# Substitutions in a minibinder against Pseudomonas glucokinase

The target is glucokinase from the Pseudomonas syringae group.

Target sequence: DDEYLAVCHGQGKPDRPRVVVGPGTGLGVGTLIKLEGSRWMALPGEGGHADLPIGSAREALLWARLMAEREHVSAEVVLSGAGLLLLYQVSCALDNVEPVLKSPSAITSAALAGDPVAAAVLEQFCVFLGRVVGNNVLIQGGLGGVYIVGGVVPRFIDFFINSGFKRAMAEKGVMSDYFKGLPVWLVTAEYPGLMGSGVALQQAFGSEI

Starting minibinder, 68 residues: MSEENRRRIEQQVEMALVQFMVEFPGNPDIIEEAVEYLERLLATAESAEEVERKARMFLDRVREEVNR

Here is the predicted structure of the unmutated complex.
Amino acid sequence: DDEYLAVCHGQGKPDRPRVVVGPGTGLGVGTLIKLEGSRWMALPGEGGHADLPIGSAREALLWARLMAEREHVSAEVVLSGAGLLLLYQVSCALDNVEPVLKSPSAITSAALAGDPVAAAVLEQFCVFLGRVVGNNVLIQGGLGGVYIVGGVVPRFIDFFINSGFKRAMAEKGVMSDYFKGLPVWLVTAEYPGLMGSGVALQQAFGSEI
Amino acid sequence: MSEENRRRIEQQVEMALVQFMVEFPGNPDIIEEAVEYLERLLATAESAEEVERKARMFLDRVREEVNR
């Protein structure tokens, strides 16, 4: 029915940029700018390839394990469908726990069913997403609002709303008050018509592989 | 047309643009076409429901074109 859900309520500043962030098969990051005369400019960027931000001792340890296996720990490494599975595997390794779940959907299902290991991983995913969104708001001046898009987050809406996402977004030290009143919307609707090809939908909801 | 109705129309246009940005990353020609279409729709639409419907139809057509 509704195409979106307010995760954070607030009145955006209509003449400021909107931040767009979407975990899916990868991590989309972009900007939507309102111009004069009811015009718009879309700036599709590659912000999913910016460095993964960290903000705690545990996150530094997770980061170090990720860095040991790759040349760059971008935000997309963990903020994607495949990234959720990787985050689970790395978290399990850090905690000396056997990683018995084998897919992103198994992880989200187990977390929603109360599995404490899966829930901690999904929580960490939400916190990392918050840090990325917050960074993009600061960099872009994105006080027009934030759109969370893509197919990953809609699979765990209630979990996400109750997660540390909001706190992590605003954890910006002296700039934390910048986020007061910033609206954040989760785009939850799939367009109902024909899914055309499964390719476009799979890209939006990459965790279904 | 009321100011609230105008604001809701604008919000729906924003959502549609966001969908194109997410669904067609790295396709600047598609995104630019979507911007042009939605700007015209914003200029003529009388309700947010009209915008949602027409934007969805346009998106479906683009999906079909990409997958041929």
């Amino acid at each position: 029915d509704d195409e979106y859900l307010a995760v954070c309520h607030g009145q955006g500043k209509p003449d400021r940029p909107r931040v767009v962030v979407g975990p899916g098969t990868g991590l989309g990051v972009g900007t939507l700018i309102k111009l004069e005369g009811s015009r718009w400019m879309a700036l599709p960027g590659e912000g999913g390839h910016a460095d993964l931000p960290i903000g705690s001792a545990r996150e530094a340890l997770l980061w170090a394990r990720l860095m040991a296996e790759r040349e760059h720990v971008s935000a997309e490494v963990v903020l994607s469908g495949a990234g959720l599975l990787l985050l689970y595997q790395v978290s399990c390794a850090l905690d000396n726990v056997e990683p018995v779940l084998k897919s992103p959907s198994a992880i989200t299902s187990a977390a929603l069913a109360g599995d404490p290991v899966a829930a901690a991983v999904l929580e960490q995913f939400c916190v990392f997403l918050g840090r990325v969104v917050g960074n993009n708001v600061l960099i872009q001046g994105g006080l027009g609002g934030v759109y969370i898009v893509g197919g990953v987050v809609p699979r765990f809406i209630d979990f996400f709303i109750n997660s540390g996402f909001k706190r992590a977004m605003a954890e910006k030290g002296v700039m934390s008050d910048y986020f007061k009143g910033l609206p954040v919307w989760l785009v939850t609707a799939e367009y109902p018509g024909l899914m055309g090809s499964g390719v476009a939908l799979q890209q939006a909801f990459g965790s279904e592989i | 047309m009321s100011e609230e109705n105008r604001r809701r129309i604008e919000q729906q246009v924003e959502m549609a643009l966001v969908q194109f940005m997410v669904e067609f990353p790295g396709n600047p020609d598609i995104i630019e076409e979507a911007v042009e279409y939605l700007e015209r729709l914003l200029a003529t639409a009388e309700s947010a429901e009209e915008v949602e419907r027409k934007a969805r139809m346009f998106l479906d057509r683009v999906r079909e074109e990409v997958n041929r």

Every structure and binding outcome described here comes from computation, and none has been measured.

## E52V

Binder Glu52, in helix 3, has no assignable contacts because the starting design cannot be placed reliably on the target. What does a small, hydrophobic valine do here?

Prediction: The substitution leaves the stability of the complex about the same, and the binder's placement is still uncertain. The starting design remains the parent, the best design so far and the one from which the next mutant is made.

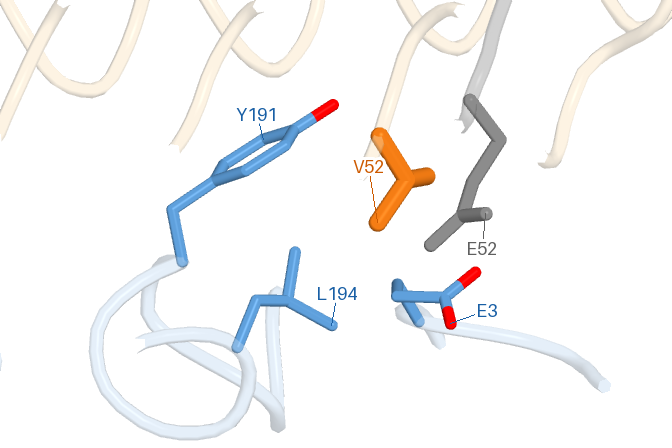
E52V near target Glu3, Tyr191 and Leu194, with the old side chain gray, the new one orange and target residues blue. Dashes in these pictures mark polar contacts in a single prediction; the text follows the consensus of the predictions, so the two can differ.

## M15T

Binder Met15, in helix 1, likewise has no known partner. Does a shorter, polar threonine make a difference?

Prediction: No real change in stability is expected. The mutant has no dependable pose either, so it says little about what this position prefers, and it is set aside.

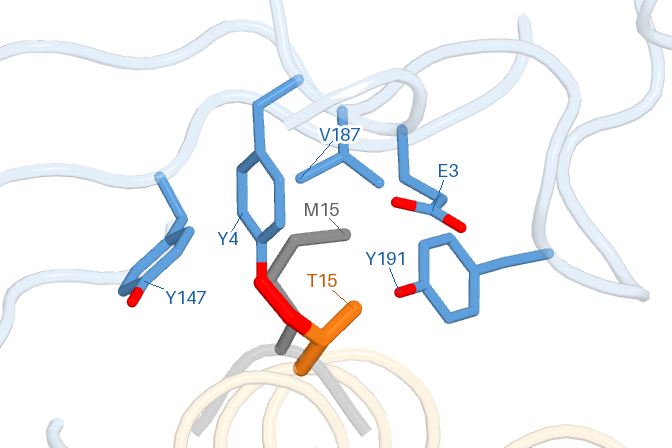
M15T with target Glu3, Tyr4, Tyr147, Val187 and Tyr191.

## N67H

Binder Asn67 lies at the end of helix 3, with no established contacts. What happens when histidine's ring replaces its amide?

Prediction: The complex is computed to be about as stable as before. The binder still lacks a defined site, and the parent stays.

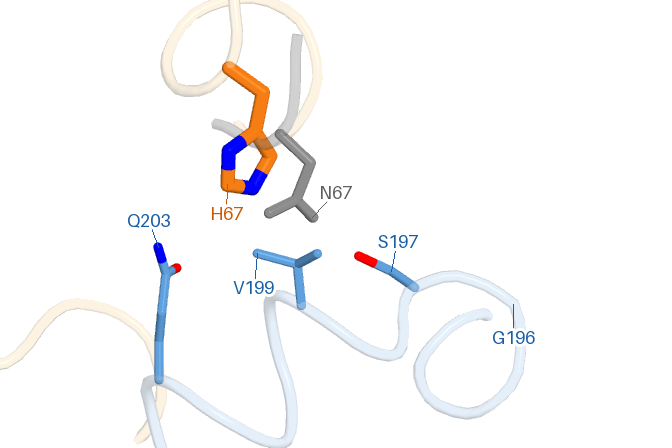
N67H with target Gly196, Ser197, Val199 and Gln203.

## R63S

The contacts of binder Arg63, in helix 3, are also undefined. How does the design respond when serine replaces this long, positive side chain?

Prediction: Modelled stability hardly moves. Ser63 grazes target Gly193, apparently too light a contact to matter, and the substitution is not kept.

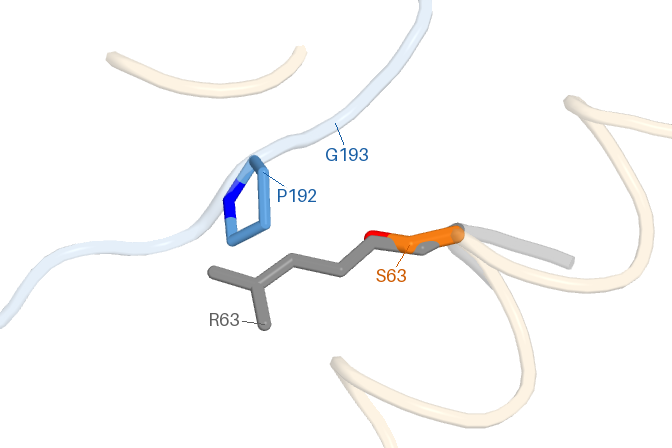
R63S with target Pro192 and Gly193, the old binder laid onto the new pose.

## E64Q

Binder Glu64, next along helix 3, has no identifiable partner. What follows from removing its charge while keeping its shape?

Prediction: Glutamine is predicted neither to stabilize nor to destabilize the complex appreciably. The pose remains unresolved, and the parent is unchanged.

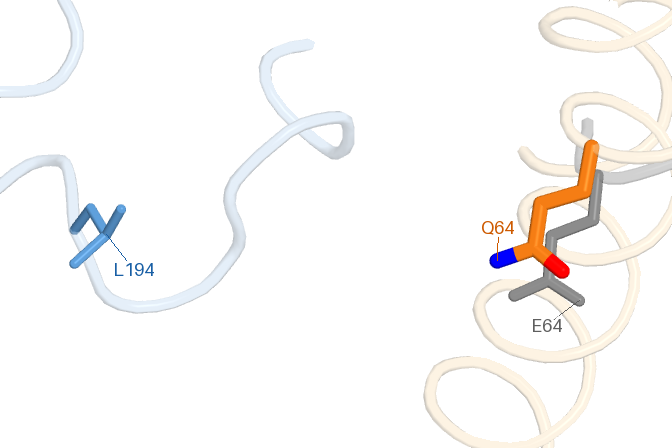
E64Q with target Leu194.

## L42A

Binder Leu42 is in helix 2, and its contacts are unknown too. What does trimming it to alanine do?

Prediction: This substitution is predicted to stabilize the complex greatly. The binder now takes a defined pose, with Ala42 resting against target Trp40. A plausible reading is that a methyl group leaves room for the large indole ring where leucine would crowd it, though there is no reliable earlier pose to confirm this. The L42A mutant becomes the parent.

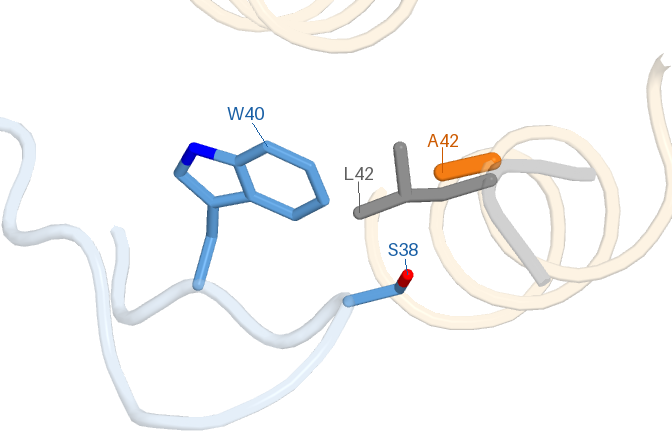
L42A with target Ser38 and Trp40.

## E39G

Binder Glu39, in helix 2, lies against target Arg39 and hydrogen-bonds to the backbone of target Trp40. What happens when glycine removes the side chain?

Prediction: A large destabilization of the complex is predicted. Gly39 only brushes target Ser38, and the pose shifts. Binder Glu14 gains contact with target Arg18 but leaves Leu32, while binder Glu10 loses target Trp40 and binder Gln11 loses its hydrogen bond to target Tyr147. Glu39 probably helps hold the whole binder in register, so it is retained.

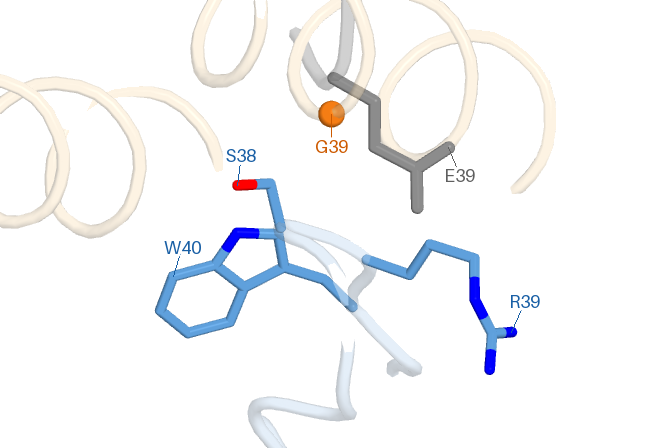
E39G with target Ser38, Arg39 and Trp40.

## E23Q

Binder Glu23, in helix 1, hydrogen-bonds to target Ser197. How does its neutral counterpart, glutamine, compare?

Prediction: The mutant is expected to destabilize the complex severely and is discarded. Gln23 finds no lasting partner, and the binder shifts. Its Glu10 and Glu14 gain contacts with target Ser38 and Arg18, respectively, but its Gln11, Met15 and Val18 lose interactions with target Tyr147, Glu3 and Val149. A carboxylate accepts hydrogen bonds more strongly than an amide, which may contribute, although one bond hardly explains so large an effect.

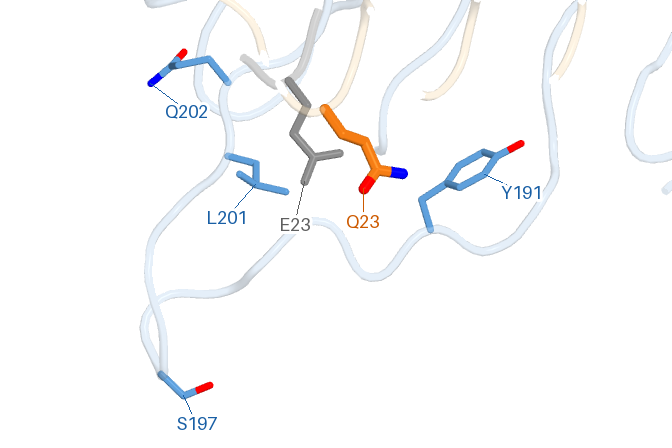
E23Q with target Tyr191, Ser197, Leu201 and Gln202.

## E14L

Binder Glu14, in helix 1, forms a salt bridge with target Arg18, hydrogen-bonds to Trp40 and Tyr147, and lies against both of those rings and Leu32. How does leucine fare in these partly hydrophobic surroundings?

Prediction: Leucine strongly destabilizes the modelled complex. The binder adopts a different pose, with Leu14 against target Val149 and Leu194. The original site appears to need a carboxylate, since a hydrocarbon can supply neither the salt bridge nor the hydrogen bonds. The parent keeps Glu14.

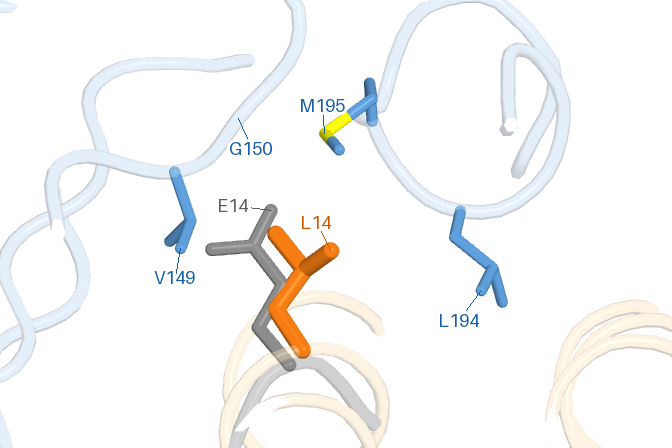
E14L with target Val149, Gly150, Leu194 and Met195, the old binder laid onto the new pose.

## M21S

Binder Met21, in helix 1, reaches across the target's strands to Val20, Gly30, Thr31, Leu32 and Ala42. What is the effect of a small, polar serine?

Prediction: The complex is predicted to be far less stable, and the mutant is dropped. Ser21 retains only target Leu32. As the pose shifts, binder Val22 and Val35 pick up target Val20 and Trp40, respectively, but binder Glu10 and Val13 leave Trp40, and Gln11 loses its bond to target Tyr147. Serine is probably too short and polar to cover this largely hydrophobic patch.

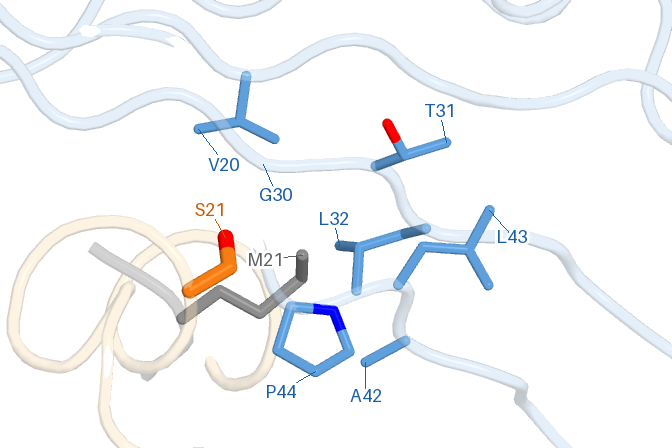
M21S with target Val20, Gly30, Thr31, Leu32 and Ala42.

## E39M

Binder Glu39 contacts target Arg39 and bonds to the Trp40 backbone. What does methionine, of similar length but uncharged, do in its place?

Prediction: Methionine is computed to destabilize the complex sharply, and the binder can no longer be placed reliably. Taken with the glycine mutant, this suggests that the position depends on glutamate's charge or hydrogen bonding as well as its reach. The parent stands.

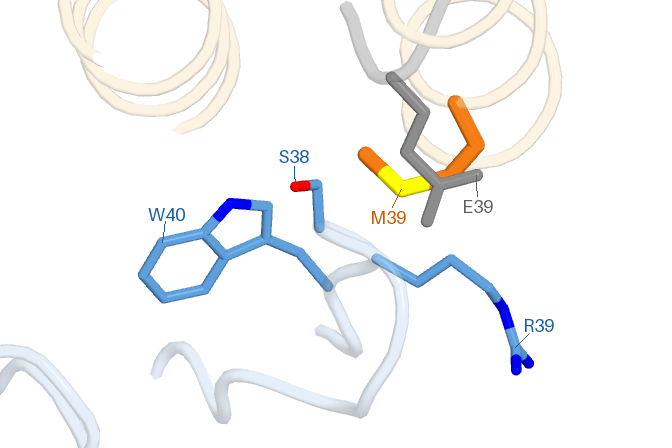
E39M with target Ser38, Arg39 and Trp40.

## E14R

Binder Glu14 pairs with target Arg18 and hydrogen-bonds to Trp40 and Tyr147. What happens with arginine, which is also polar but oppositely charged?

Prediction: A major loss of stability is predicted, so Glu14 stays. The binder again takes a different pose, with Arg14 against target Val149 and Gly150. In the original site it would face another positive charge and could not accept the hydrogen bonds. Both leucine and arginine thus point to a need for the acidic group.

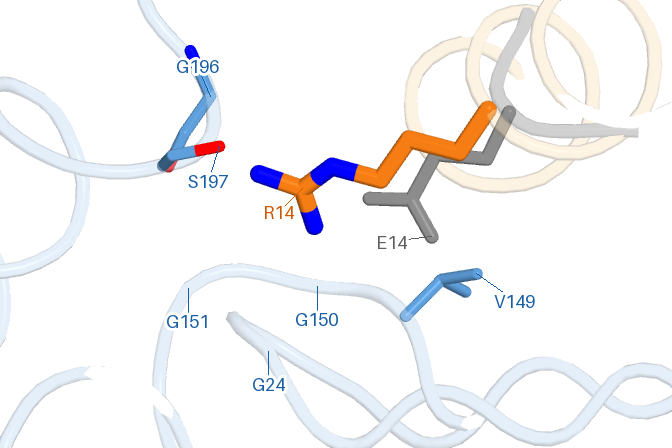
E14R with target Gly24, Val149, Gly150 and Gly151, the old binder laid onto the new pose.

## Q12F

Binder Gln12, in helix 1, touches target Glu3 and hydrogen-bonds to Tyr191. How does an aromatic phenylalanine behave here?

Prediction: It is predicted to destabilize the complex, though less than the preceding mutant, and is not carried forward. Phe12 makes no persistent target contact, the pose shifts, and neighboring Gln11 loses its bond to target Tyr147. The ring seems to give up a polar interaction without finding any packing in return.

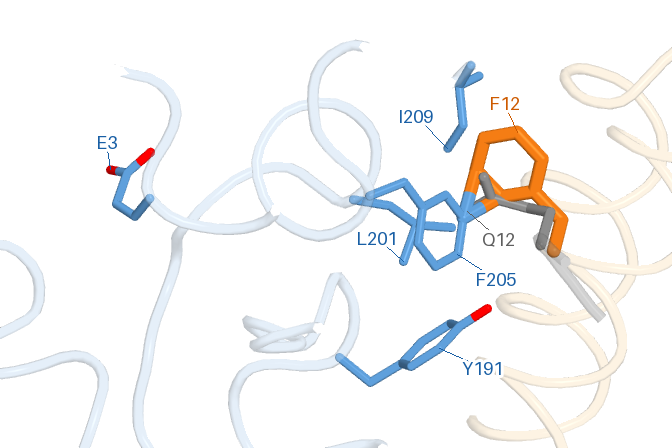
Q12F with target Glu3, Tyr191, Leu201 and Phe205.

## A16H

Binder Ala16, in helix 1, makes only faint contact with target Tyr191. What does the larger histidine change?

Prediction: Computed stability stays roughly level. His16 skims target Glu3, and binder Arg63 loses contact with target Gly193. The position probably lies at the rim of the interface, where extra bulk is tolerated without reward. The parent keeps alanine.

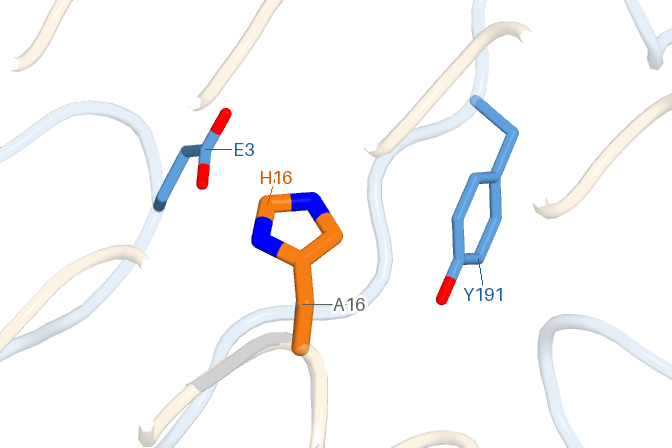
A16H with target Glu3 and Tyr191.

## V18A

Binder Val18, in helix 1, sits against target Val20, Tyr147 and Val149. What comes of shrinking it to alanine?

Prediction: The substitution is predicted to stabilize the complex. Ala18 keeps target Val20 and Tyr147 but gives up Val149. Binder Met21 trades target Val20 for Leu43 and Pro44, Gln11 replaces its hydrogen bond to target Tyr147 with packing, and Met15 leaves target Glu3. The smaller side chain may let the helix settle more comfortably on the strands, and alanine also favors helices more than valine does. This mutant, carrying L42A and V18A, becomes the parent.

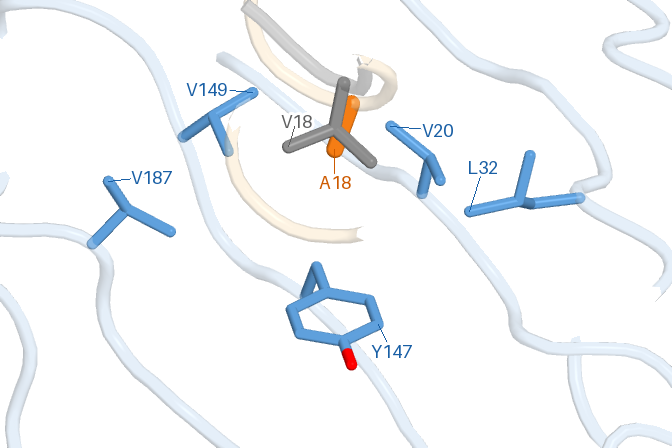
V18A with target Val20, Leu32, Tyr147 and Val149.

## A43E

Binder Ala43, in helix 2, lightly brushes target Ser38. What does a longer, negatively charged glutamate do?

Prediction: The effect on modelled stability is negligible. Glu43 has the same marginal contact with Ser38, suggesting that its charge faces mostly solvent. The substitution is not adopted.

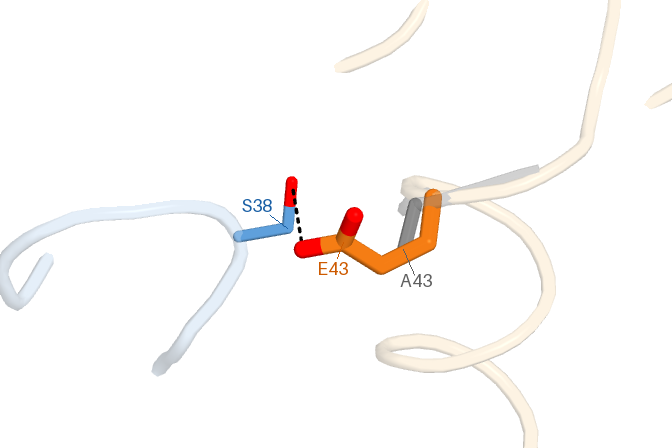
A43E with target Ser38.

## E39K

In the current parent, binder Glu39 still meets target Arg39 and bonds to the Trp40 backbone. How does a positively charged lysine compare?

Prediction: Lysine is expected to destabilize the complex, and the parent is retained. Lys39 still lies against Arg39, but the backbone hydrogen bond is gone, and like charges now sit close together. Glycine, methionine and lysine all lack a side-chain oxygen to accept a hydrogen bond, which may be their shared shortcoming.

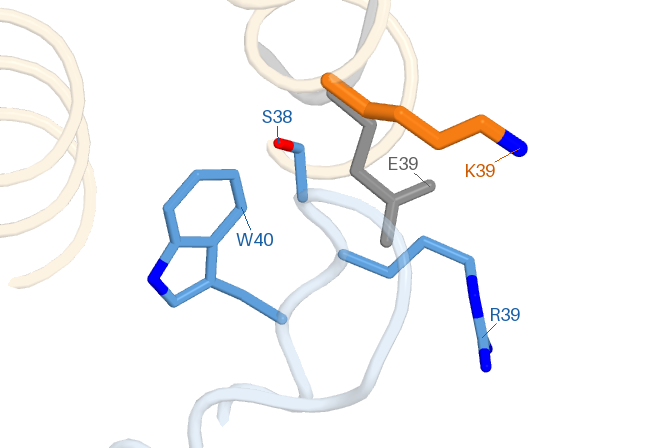
E39K with target Ser38, Arg39 and Trp40.

## M21L

Binder Met21 now covers target Gly30, Thr31, Leu32, Ala42, Leu43 and Pro44. What happens with leucine, which is similar in size but branched?

Prediction: The complex is predicted to be about equally stable. Leu21 exchanges target Gly30 and Thr31 for Val20 and keeps the other contacts. Set beside the serine mutant, this suggests that hydrophobic bulk matters more than exact shape. The parent keeps Met21.

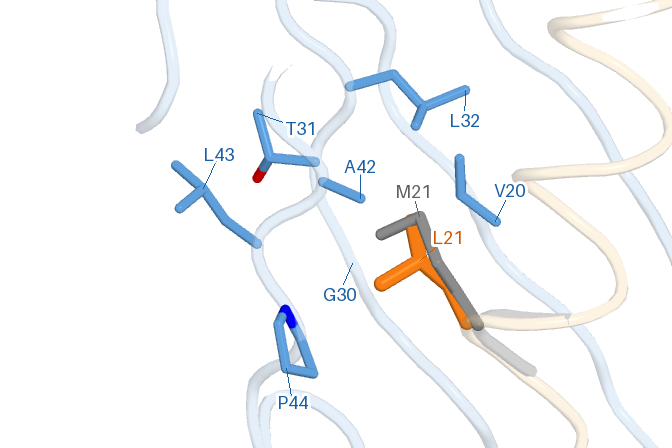
M21L with target Val20, Gly30, Thr31, Leu32, Ala42, Leu43 and Pro44.

## What this target wants from a binder

The best design carries L42A and V18A. It is predicted to form a far more stable complex than the starting design, with a well-defined interface.

Final sequence: MSEENRRRIEQQVEMALAQFMVEFPGNPDIIEEAVEYLERLAATAESAEEVERKARMFLDRVREEVNR

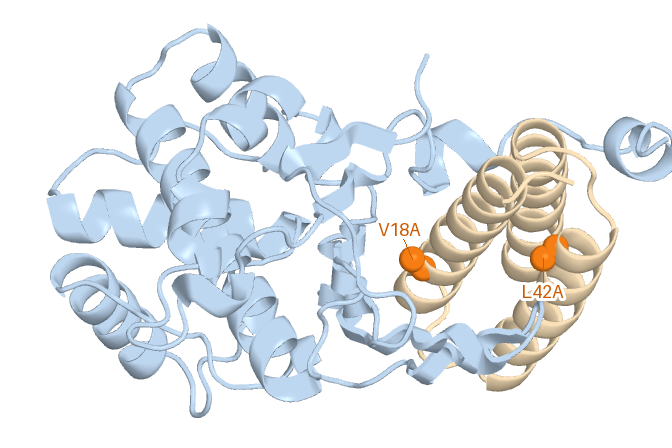
The whole final complex, with the target pale blue, the binder pale orange and the side chains that differ from the start as orange spheres.

The predictions favor a binder that lays helix 1 across the target's strands and surrounds target Trp40 with binder Glu10, Val13, Glu14, Leu17 and Ala42. Helix 3 adds contacts to target Tyr191 through binder Arg56, Leu59 and Arg63, although their contribution is untested in this pose.

Glutamate is favored at binder position 14, to pair with target Arg18 and hydrogen-bond to Trp40 and Tyr147, and at position 39, beside target Arg39 and the Trp40 backbone. Position 21 calls for a sizable hydrophobic side chain, methionine or leucine, over target Leu32, Ala42 and Pro44. Alanine is preferred to the larger starting residues at positions 42 and 18, which face target Trp40 and the Val20–Tyr147 surface, respectively. Binder Glu23 and Gln12 are also worth keeping, though neither is among the final design's main contacts, while positions 16 and 43 appear tolerant.

The predictions argue against neutralizing or reversing the charge at binder positions 14 and 39, removing it at 23, placing a small polar residue at 21, or putting phenylalanine at 12.